# Side-chain replacements in a minibinder for a STAS/SEC14 domain

The surface this binder covers is a largely hydrophobic patch of helices and adjoining loops, edged with charged side chains. It belongs to a STAS/SEC14 domain-containing protein from an Anaerolineae bacterium. All structures and binding effects here are computed, not measured.

Target sequence: MSYQITKHLEDRYIVVEHGEDYDVQTEVQNVIGDTIAIFNSVEKPIFVILDFSKAKLNFQDVLVGGNAAARGEDSPFSHPKVRQTLFVTNNRALKMSADGFKNEVFGGHDIPVFDSVDQALAYIRSKRWASA

Starting binder, 65 residues: SNLTPAERAERKKALRAAIRFLLIMLEVFRNHLKKAGGSFSKEEIAEYIAQIIRKIPQAVKELNQ

The predicted pose of the binder on its target:
């Protein structure tokens, strides 16, 4: 399995797990398409956890993925049903690239980076509590 | 290639977006290079910058075709 999307819509988030076999060159458009379809299906904005912790990405892969996300009217980072995108990664090149994804070309949203899905979930819960 | 006018316009739009993204990444990595004590060595950052720089002229050449 190259990627899997797990929906937790009652809690207003999804997890996009990129596996060891994930190939950004051939699959990034499928991931974007699948996530956009979910965004269009929900009534309220959701958090999106992009989990790259198992993926084997080099810097060229980061550039390919970022380019795919920069295109079109339906950028996954700026979609109105996305409350916030969160990265989970230990990849140093992706960590250093994160500031580029905050650019106005992607909507200008803050994109926090975490070492684990559990840390990203703790962040989501802190935002949900603060909003309540 | 035998692209229609509409397909050619979409290709140029995608190439412009790609160039813009590469310029954003170039600025991000230039800023990392200027900072003391980053998590990457200056040699690693310089290699990433070189990779970005090599892609820009290729994309510009394609845009003008």
């Amino acid at each position: 399995m190259s990627y899997q999307i797990t929906k937790h819509l009652e809690d207003r988030y999804i997890v996009v797990e990129h596996g060891e076999d994930y190939d950004v060159q051939t699959e990034v458009q499928n991931v974007i398409g699948d996530t956009i379809a979910i965004f269009n299906s929900v009534e309220k904005p959701i958090f999106v956890i992009l989990d790259f912790s198992k993926a084997k990405l080099n810097f060229q892969d980061v550039l390919v993925g970022g380019n795919a996300a920069a295109r079109g009217e339906d950028s996954p980072f700026s979609h109105p049903k996305v409350r916030q995108t969160l990265f989970v990664t230990n990849n140093r090149a992706l960590k250093m690239s994160a500031d580029g994804f905050k650019n106005e070309v992607f909507g200008g949203h803050d994109i926090p980076v975490f070492d684990s899905v559990d840390q990203a979930l703790a962040y989501i819960r802190s935002k949900r509590w603060a909003s309540a | 290639s035998n692209l229609t006018p509409a397909e050619r316009a979409e290709r140029k739009k995608a190439l412009r977006a790609a160039i813009r993204f590469l310029l954003i990444m170039l600025e991000v990595f230039r800023n990392h290079l200027k900072k003391a004590g980053g998590s990457f060595s200056k040699e690693e950052i310089a290699e990433y910058i070189a990779q970005i720089i090599r892609k820009i002229p290729q994309a510009v050449k394609e845009l003008n075709q």

The binder starts with two helices against the target. From helix 1, Phe21 lies against target Leu63, Gly66, Asn67, Phe101 and Phe106, while Met25, Phe29 and His32 extend the interface toward target Ser97 and Met96. From helix 2, Tyr48 and Ile52 cover target Phe59, and Glu44 pairs with target Arg92.

Each mutant is made from the best design so far, the incumbent. Of the residues discussed, those numbered 59 and above are the target's, and the rest are the binder's.

## p.Lys13Glu/p.Phe29Ala/p.Phe40Tyr/p.Tyr48Phe

With p.Lys13Glu/p.Phe29Ala/p.Phe40Tyr/p.Tyr48Phe, predicted affinity is sharply down. Ala29 gives up the ring's packing against target Phe59 and Ser97 and scarcely reaches Met96. Tyr40 adds a hydrogen bond to the Met96 backbone, Phe48 spreads onto Leu63 and Met96, and Glu13 makes no lasting contact. A cavity at position 29 is a plausible cause, but the four effects cannot be separated.

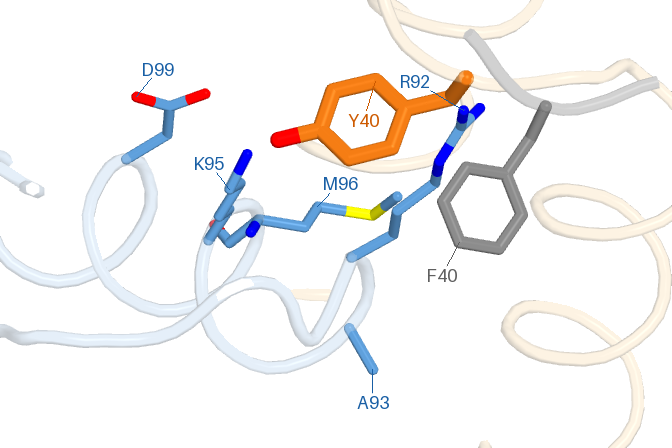
The p.Phe40Tyr site, with the old side chain gray, the new one orange, and target residues including Arg92, Lys95 and Met96 blue. These views use one predicted model apiece and draw its polar contacts as dashes; a bond that most other predictions lack is treated as absent in the text.

## p.Arg20Val

The replacement p.Arg20Val is expected to strengthen the complex, and it becomes the incumbent. On helix 1, arginine rests against target Val105, which valine only grazes. Nearby packing shifts: binder Ile24 trades target Gly100 for Phe106, and binder Met25 trades Phe59 for Gly100. Since valine itself touches so little, the benefit may be indirect.

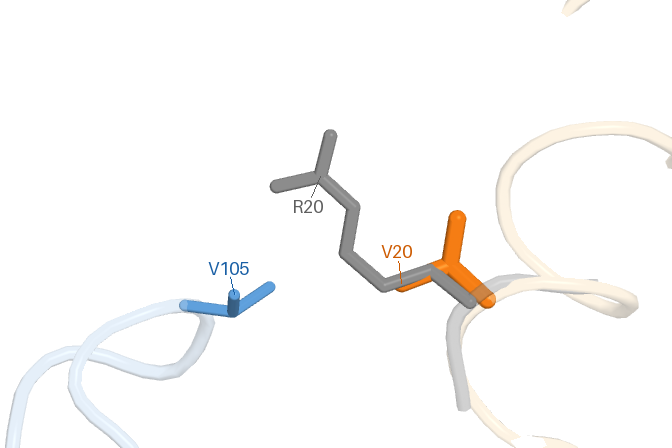
The p.Arg20Val site beside target Val105.

## p.Leu22Ala

Set against the incumbent, p.Leu22Ala is predicted to be a far weaker binder, with no reliable placement on the target. Leu22 only brushes target Leu63 in the incumbent, so direct contact hardly explains the loss. The leucine may instead support the binder's own helix packing.

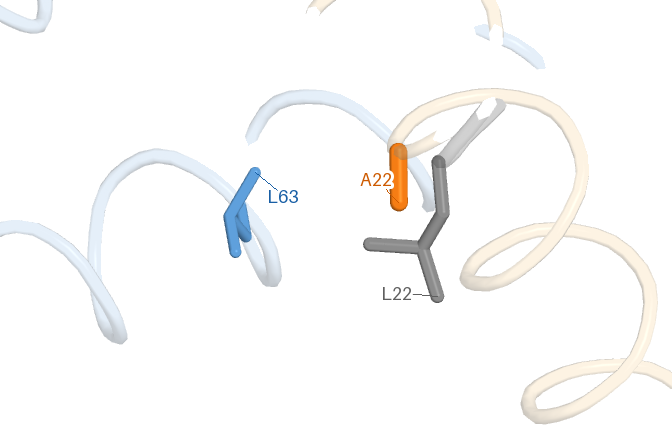
The p.Leu22Ala site beside target Leu63.

## p.Met25Ala

Between p.Met25Ala and the incumbent, the computed advantage lies heavily with the incumbent. Met25 reaches from the middle of the interface to target Leu63, Ser97 and Gly100, and with alanine no convincing complex emerges. A methyl group is presumably too short to fill this space between the target's helices.

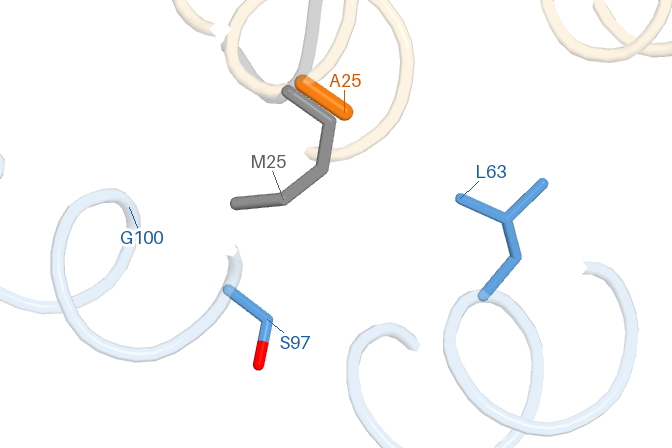
The p.Met25Ala site with target Leu63, Ser97 and Gly100.

## p.Phe21Tyr/p.Ile24Val/p.His32Lys/p.Tyr48Leu

Consider p.Phe21Tyr/p.Ile24Val/p.His32Lys/p.Tyr48Leu. It badly hurts predicted binding and leaves the binder's position uncertain. In the incumbent, Phe21 and Ile24 pack around target Phe106, His32 hydrogen-bonds to Asp99 and the Met96 backbone, and Tyr48 covers Phe59. With so much of the interface altered together, no single replacement can be blamed.

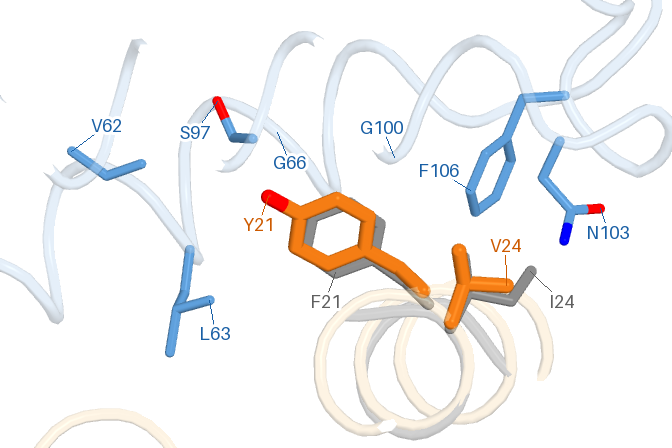
The p.Phe21Tyr/p.Ile24Val sites with target Leu63, Gly66, Asn103 and Phe106.

## p.Tyr48Arg

Following p.Tyr48Arg, the target is expected to be bound far less well, and no dependable binding geometry is found. Tyr48 lies on target Phe59, Ala93 and Met96. That nonpolar surface probably suits a ring much better than a flexible, charged side chain that is costly to strip of water.

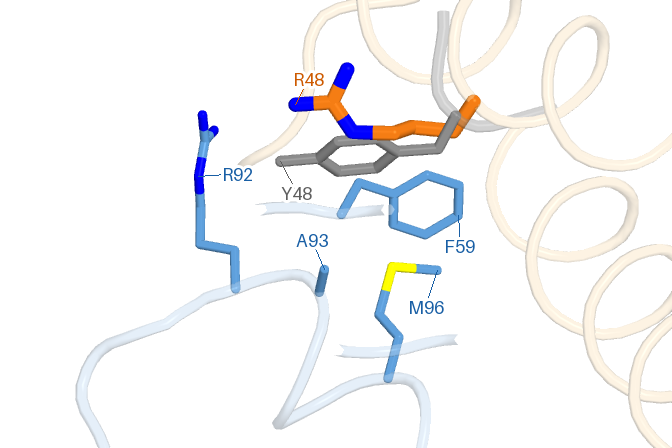
The p.Tyr48Arg site with target Phe59, Arg92, Ala93 and Met96.

## p.Ala14Leu

With p.Ala14Leu, predicted affinity is down. Leucine, early in helix 1, packs against target Arg71, which alanine hardly reaches, and binder Lys13 gains a salt bridge to Asp74. However, binder Glu10 approaches that same negative charge, and Phe21 and Met25 both lose target Leu63. Contact at the rim seems to come at the centre's expense.

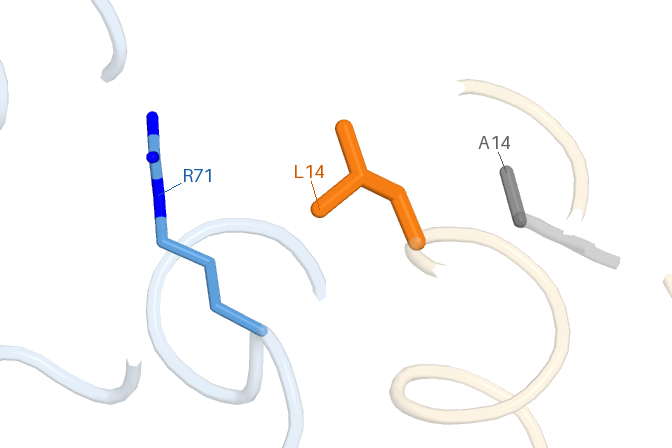
The p.Ala14Leu site beside target Arg71.

## p.Leu22Glu

The replacement p.Leu22Glu is expected to weaken the complex greatly. Glutamate exchanges leucine's light touch on target Leu63 for packing and a hydrogen bond with Asn67, while binder Phe21 and Met25 come off Leu63. Together with the alanine result, this suggests that hydrophobic bulk at position 22 keeps its neighbours seated.

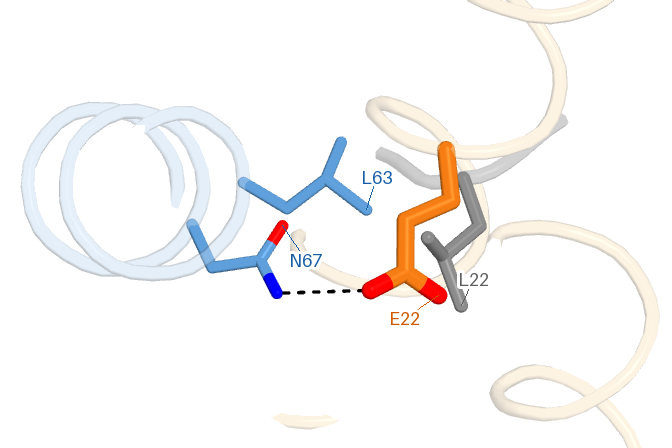
The p.Leu22Glu site with target Leu63 and Asn67.

## p.Ile52Tyr

Compared with the incumbent, p.Ile52Tyr is modelled as a much weaker binder. Ile52 sits on helix 2 against target Phe59, whereas the tyrosine mutant cannot be placed with confidence. A long, rigid ring with a polar tip may not fit where the compact aliphatic side chain does.

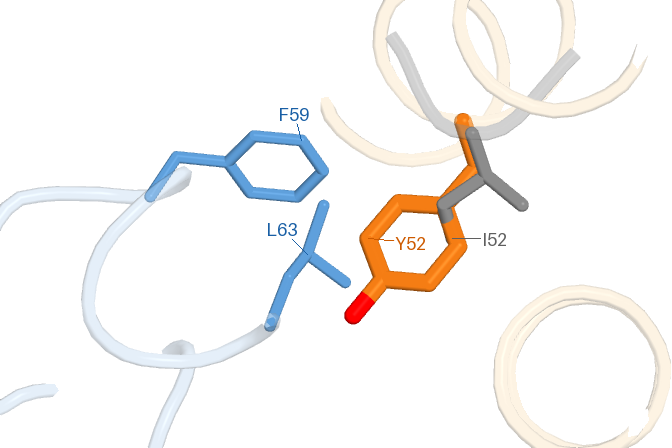
The p.Ile52Tyr site with target Phe59 and Leu63.

## p.Ala18Lys

Between p.Ala18Lys and the incumbent, the predicted advantage goes to the mutant, so Lys18 is carried forward with Val20. Alanine on helix 1 just reaches target Asn67, while lysine packs against it. No salt bridge appears, so the gain may come from lysine's long methylene chain more than its charge.

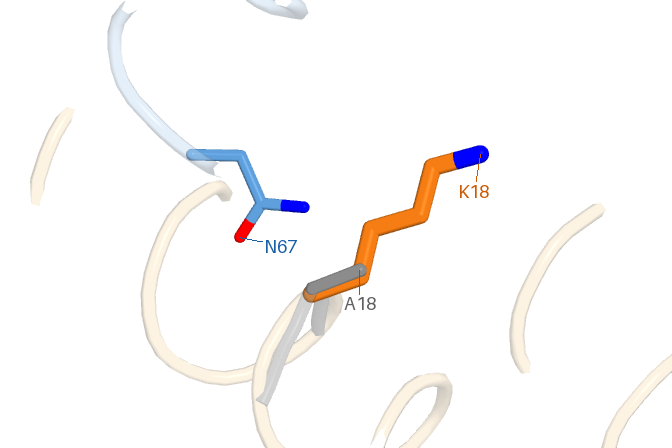
The p.Ala18Lys site beside target Asn67.

## p.Phe21Tyr/p.Ile24Val/p.Met25Gln/p.Ala46Asp

Now take p.Phe21Tyr/p.Ile24Val/p.Met25Gln/p.Ala46Asp. It severely hurts computed binding. Tyr21 keeps the phenylalanine's partners, Val24 trades target Val105 for Gly100, and position 46 stays off the interface. Gln25 loses Gly100 but hydrogen-bonds to the Ser97 backbone, while binder His32 loses its hydrogen bonds. Those losses and the burial of a polar amide may both contribute, though neither is isolated.

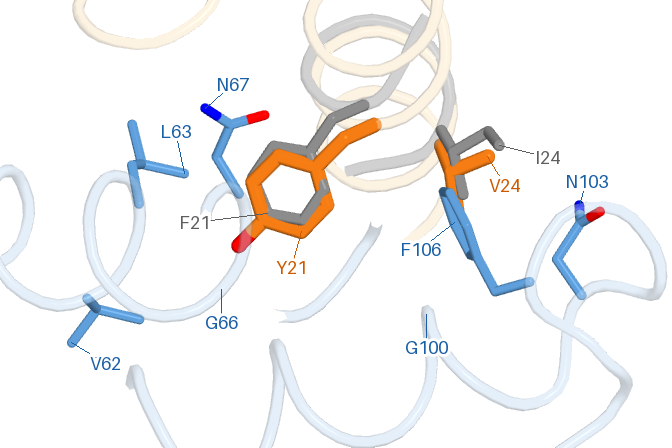
The p.Phe21Tyr/p.Ile24Val sites with target Leu63, Asn67, Gly100, Asn103 and Phe106.

## p.Phe21Ala/p.Phe40Leu/p.Glu44Asn/p.Ile52Thr

After p.Phe21Ala/p.Phe40Leu/p.Glu44Asn/p.Ile52Thr, the target is predicted to be held far more weakly, in no well-defined arrangement. The mutant removes the broadly packed Phe21 ring, the charge that pairs Glu44 with target Arg92, and some hydrophobic surface facing Phe59. Phe40 has no stable contact to lose. The missing Phe21 ring is a likely but unproven cause.

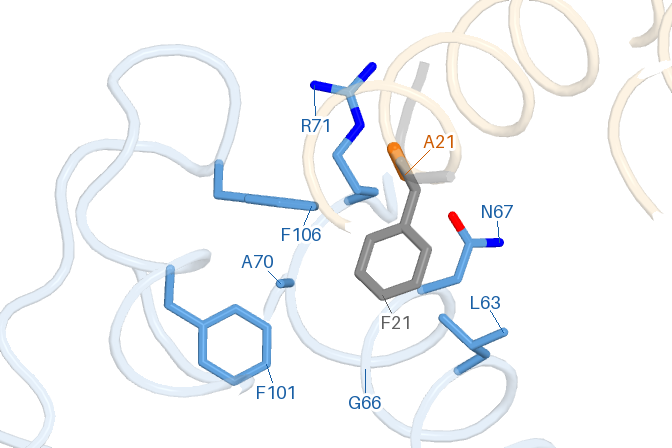
The p.Phe21Ala site with target Leu63, Gly66, Asn67, Ala70, Phe101 and Phe106.

## p.Phe21Tyr/p.Met25Gln/p.His32Lys/p.Ser39Ala

For p.Phe21Tyr/p.Met25Gln/p.His32Lys/p.Ser39Ala, computed affinity is down. Tyr21 again keeps the ring's contacts, and Gln25 again swaps packing on target Gly100 for a hydrogen bond to the Ser97 backbone. Lys32 replaces histidine's hydrogen bonds with a salt bridge to Asp99, and the Ala39 backbone hydrogen-bonds to Arg92. The new polar contacts may not repay their desolvation, but individual effects are unresolved.

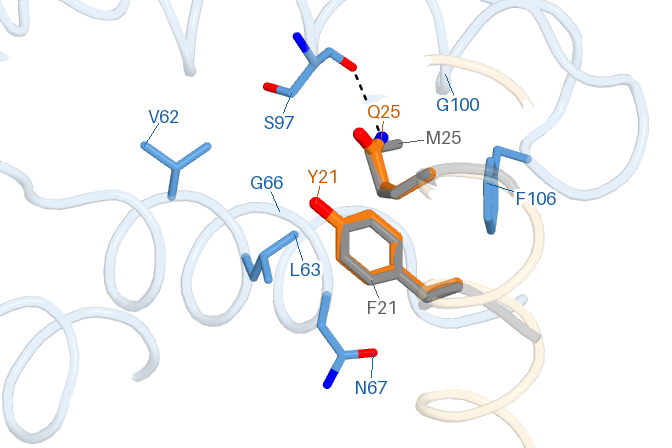
The p.Phe21Tyr/p.Met25Gln sites with target Leu63, Asn67, Ser97, Gly100 and Phe106.

## p.Ile45Phe

The replacement p.Ile45Phe is expected to weaken the complex severely. Both side chains reach from helix 2 to target Met96, but with phenylalanine, binder His32 loses its hydrogen bond to that residue's backbone. Phe29 also leaves target Ser97, and Glu44 stops packing against Arg92. The larger ring appears to crowd its neighbours.

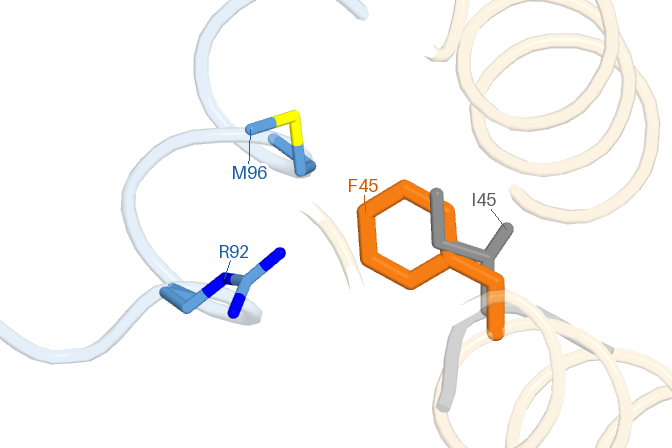
The p.Ile45Phe site with target Arg92 and Met96.

## p.Ala14Asp

Set against the incumbent, p.Ala14Asp is predicted to be a roughly equivalent binder, so alanine stays. Aspartate turns a glancing contact with target Arg71 into a salt bridge. Water competes well for charges at an interface's edge, which may explain why the pair adds nothing evident.

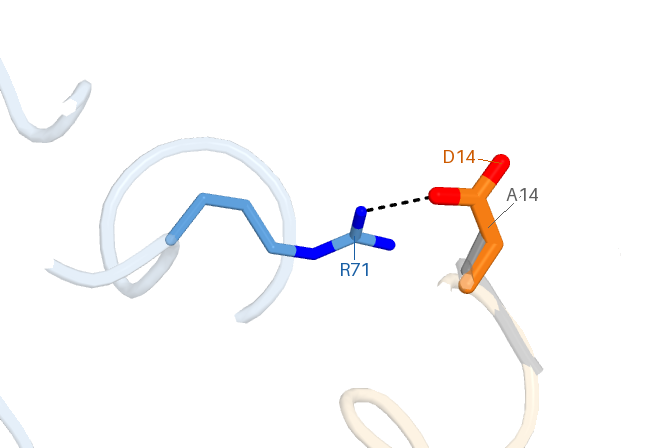
The p.Ala14Asp site beside target Arg71.

## p.Met25Trp/p.Ser39Asp/p.Phe40His/p.Glu44Val

Between p.Met25Trp/p.Ser39Asp/p.Phe40His/p.Glu44Val and the incumbent, modelled binding favours the mutant, and all four replacements are carried forward. Trp25 gives up target Leu63, keeps Ser97 and Gly100, reaches Phe101 and Phe106, and adds a hydrogen bond to Ser97. Binder Ile52 now picks up Leu63.

On helix 2, Asp39 makes no persistent contact, and His40 and Val44 only skim target Arg92, so the salt bridge is gone. The indole, a broad nonpolar ring with a hydrogen-bond donor, looks well matched to its site, but it is not tested alone and the gain belongs to the set.

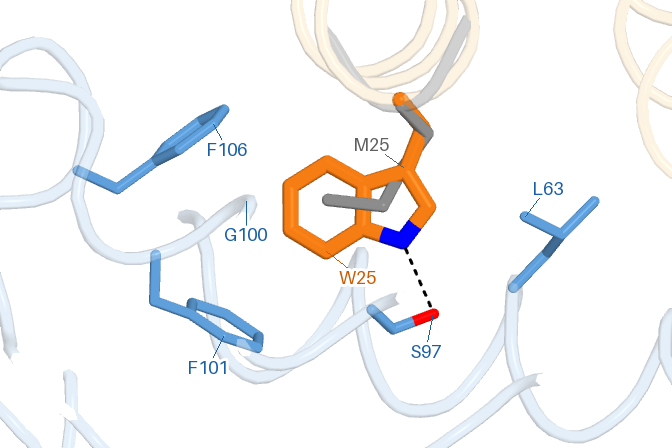
The p.Met25Trp site with target Leu63, Ser97, Gly100, Phe101 and Phe106.

## p.Phe29Met

Turn to p.Phe29Met. It hurts predicted binding. Methionine keeps target Phe59 and Met96 and trades Ala93 for Ser97, while binder Trp25, Tyr48 and Gln51 gain packing. The contacts alone do not explain the decline, although a rigid ring may fill this space better than a flexible chain.

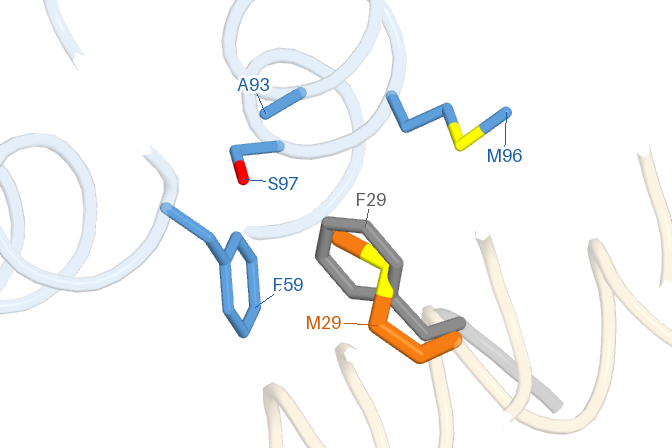
The p.Phe29Met site with target Phe59, Ala93, Met96 and Ser97.

## p.Phe29Trp

Following p.Phe29Trp, the target is expected to be bound about as well as before, and the incumbent stays. Tryptophan retains target Phe59, Ala93 and Met96 and adds Ser97. Binder Trp25 gains packing on Val62, Leu63 and Gly66 but loses its hydrogen bond to Ser97, as His32 does with Asp99. These changes plausibly cancel.

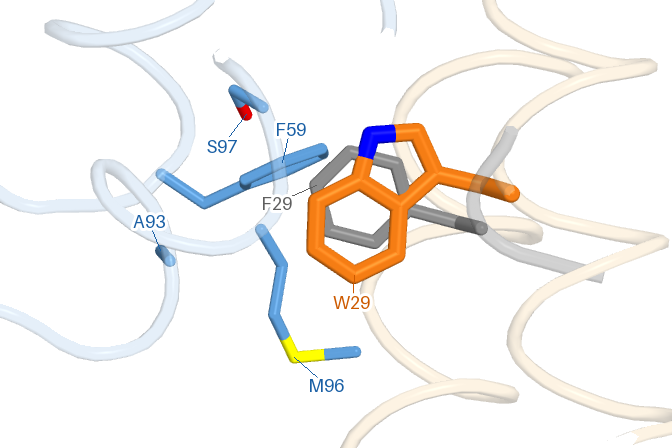
The p.Phe29Trp site with target Phe59, Ala93, Met96 and Ser97.

## p.Ile52Leu

With p.Ile52Leu, predicted affinity is essentially flat, and isoleucine is retained. Both isomers lie against target Phe59 and Leu63. Given the tyrosine result, size and aliphatic character seem to matter more here than where the chain branches.

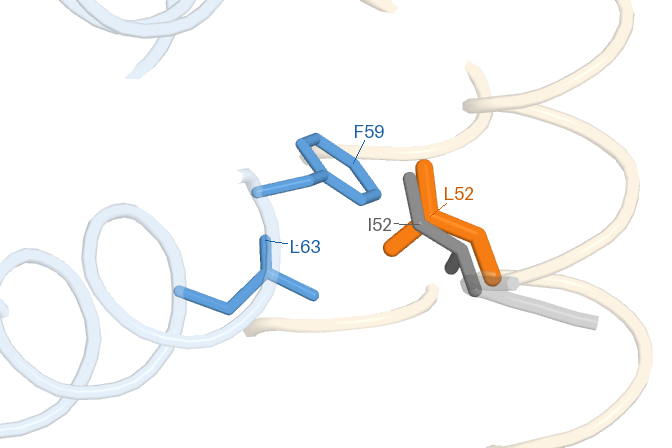
The p.Ile52Leu site with target Phe59 and Leu63.

## The resulting design

The best design carries p.Ala18Lys/p.Arg20Val/p.Met25Trp/p.Ser39Asp/p.Phe40His/p.Glu44Val. It is predicted to bind far better than the starting binder, through a confidently modelled interface.

Final sequence: SNLTPAERAERKKALRAKIVFLLIWLEVFRNHLKKAGGDHSKEVIAEYIAQIIRKIPQAVKELNQ

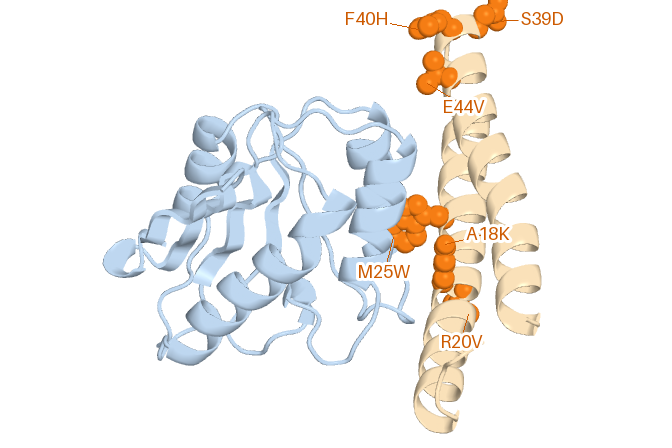
The whole final complex, with the target pale blue, the binder pale orange, and side chains that differ from the start as orange spheres.

## What this target wants from a binder

The predictions favour an aromatic ridge on helix 1. Phe21 covers the target between Leu63 and Phe106, although it is only ever replaced alongside other residues. Position 25 appears to need a large, mostly nonpolar side chain near target Ser97 and Gly100, with tryptophan in the best combination. Position 29 prefers phenylalanine or tryptophan to methionine against target Phe59 and Met96. Around this ridge, the predictions favour leucine at 22, lysine over alanine at 18, and valine over arginine at 20.

On helix 2, they favour Ile45 against target Met96, tyrosine over arginine at 48, and isoleucine or leucine at 52 against target Phe59 and Leu63.

They argue against shrinking 22 or 25 to alanine, placing glutamate at 22, or forcing rings into 45 and 52. Reaching for target Arg71 from position 14 brings no predicted gain, and new polar contacts do not appear to compensate for disturbed packing at the hydrophobic centre.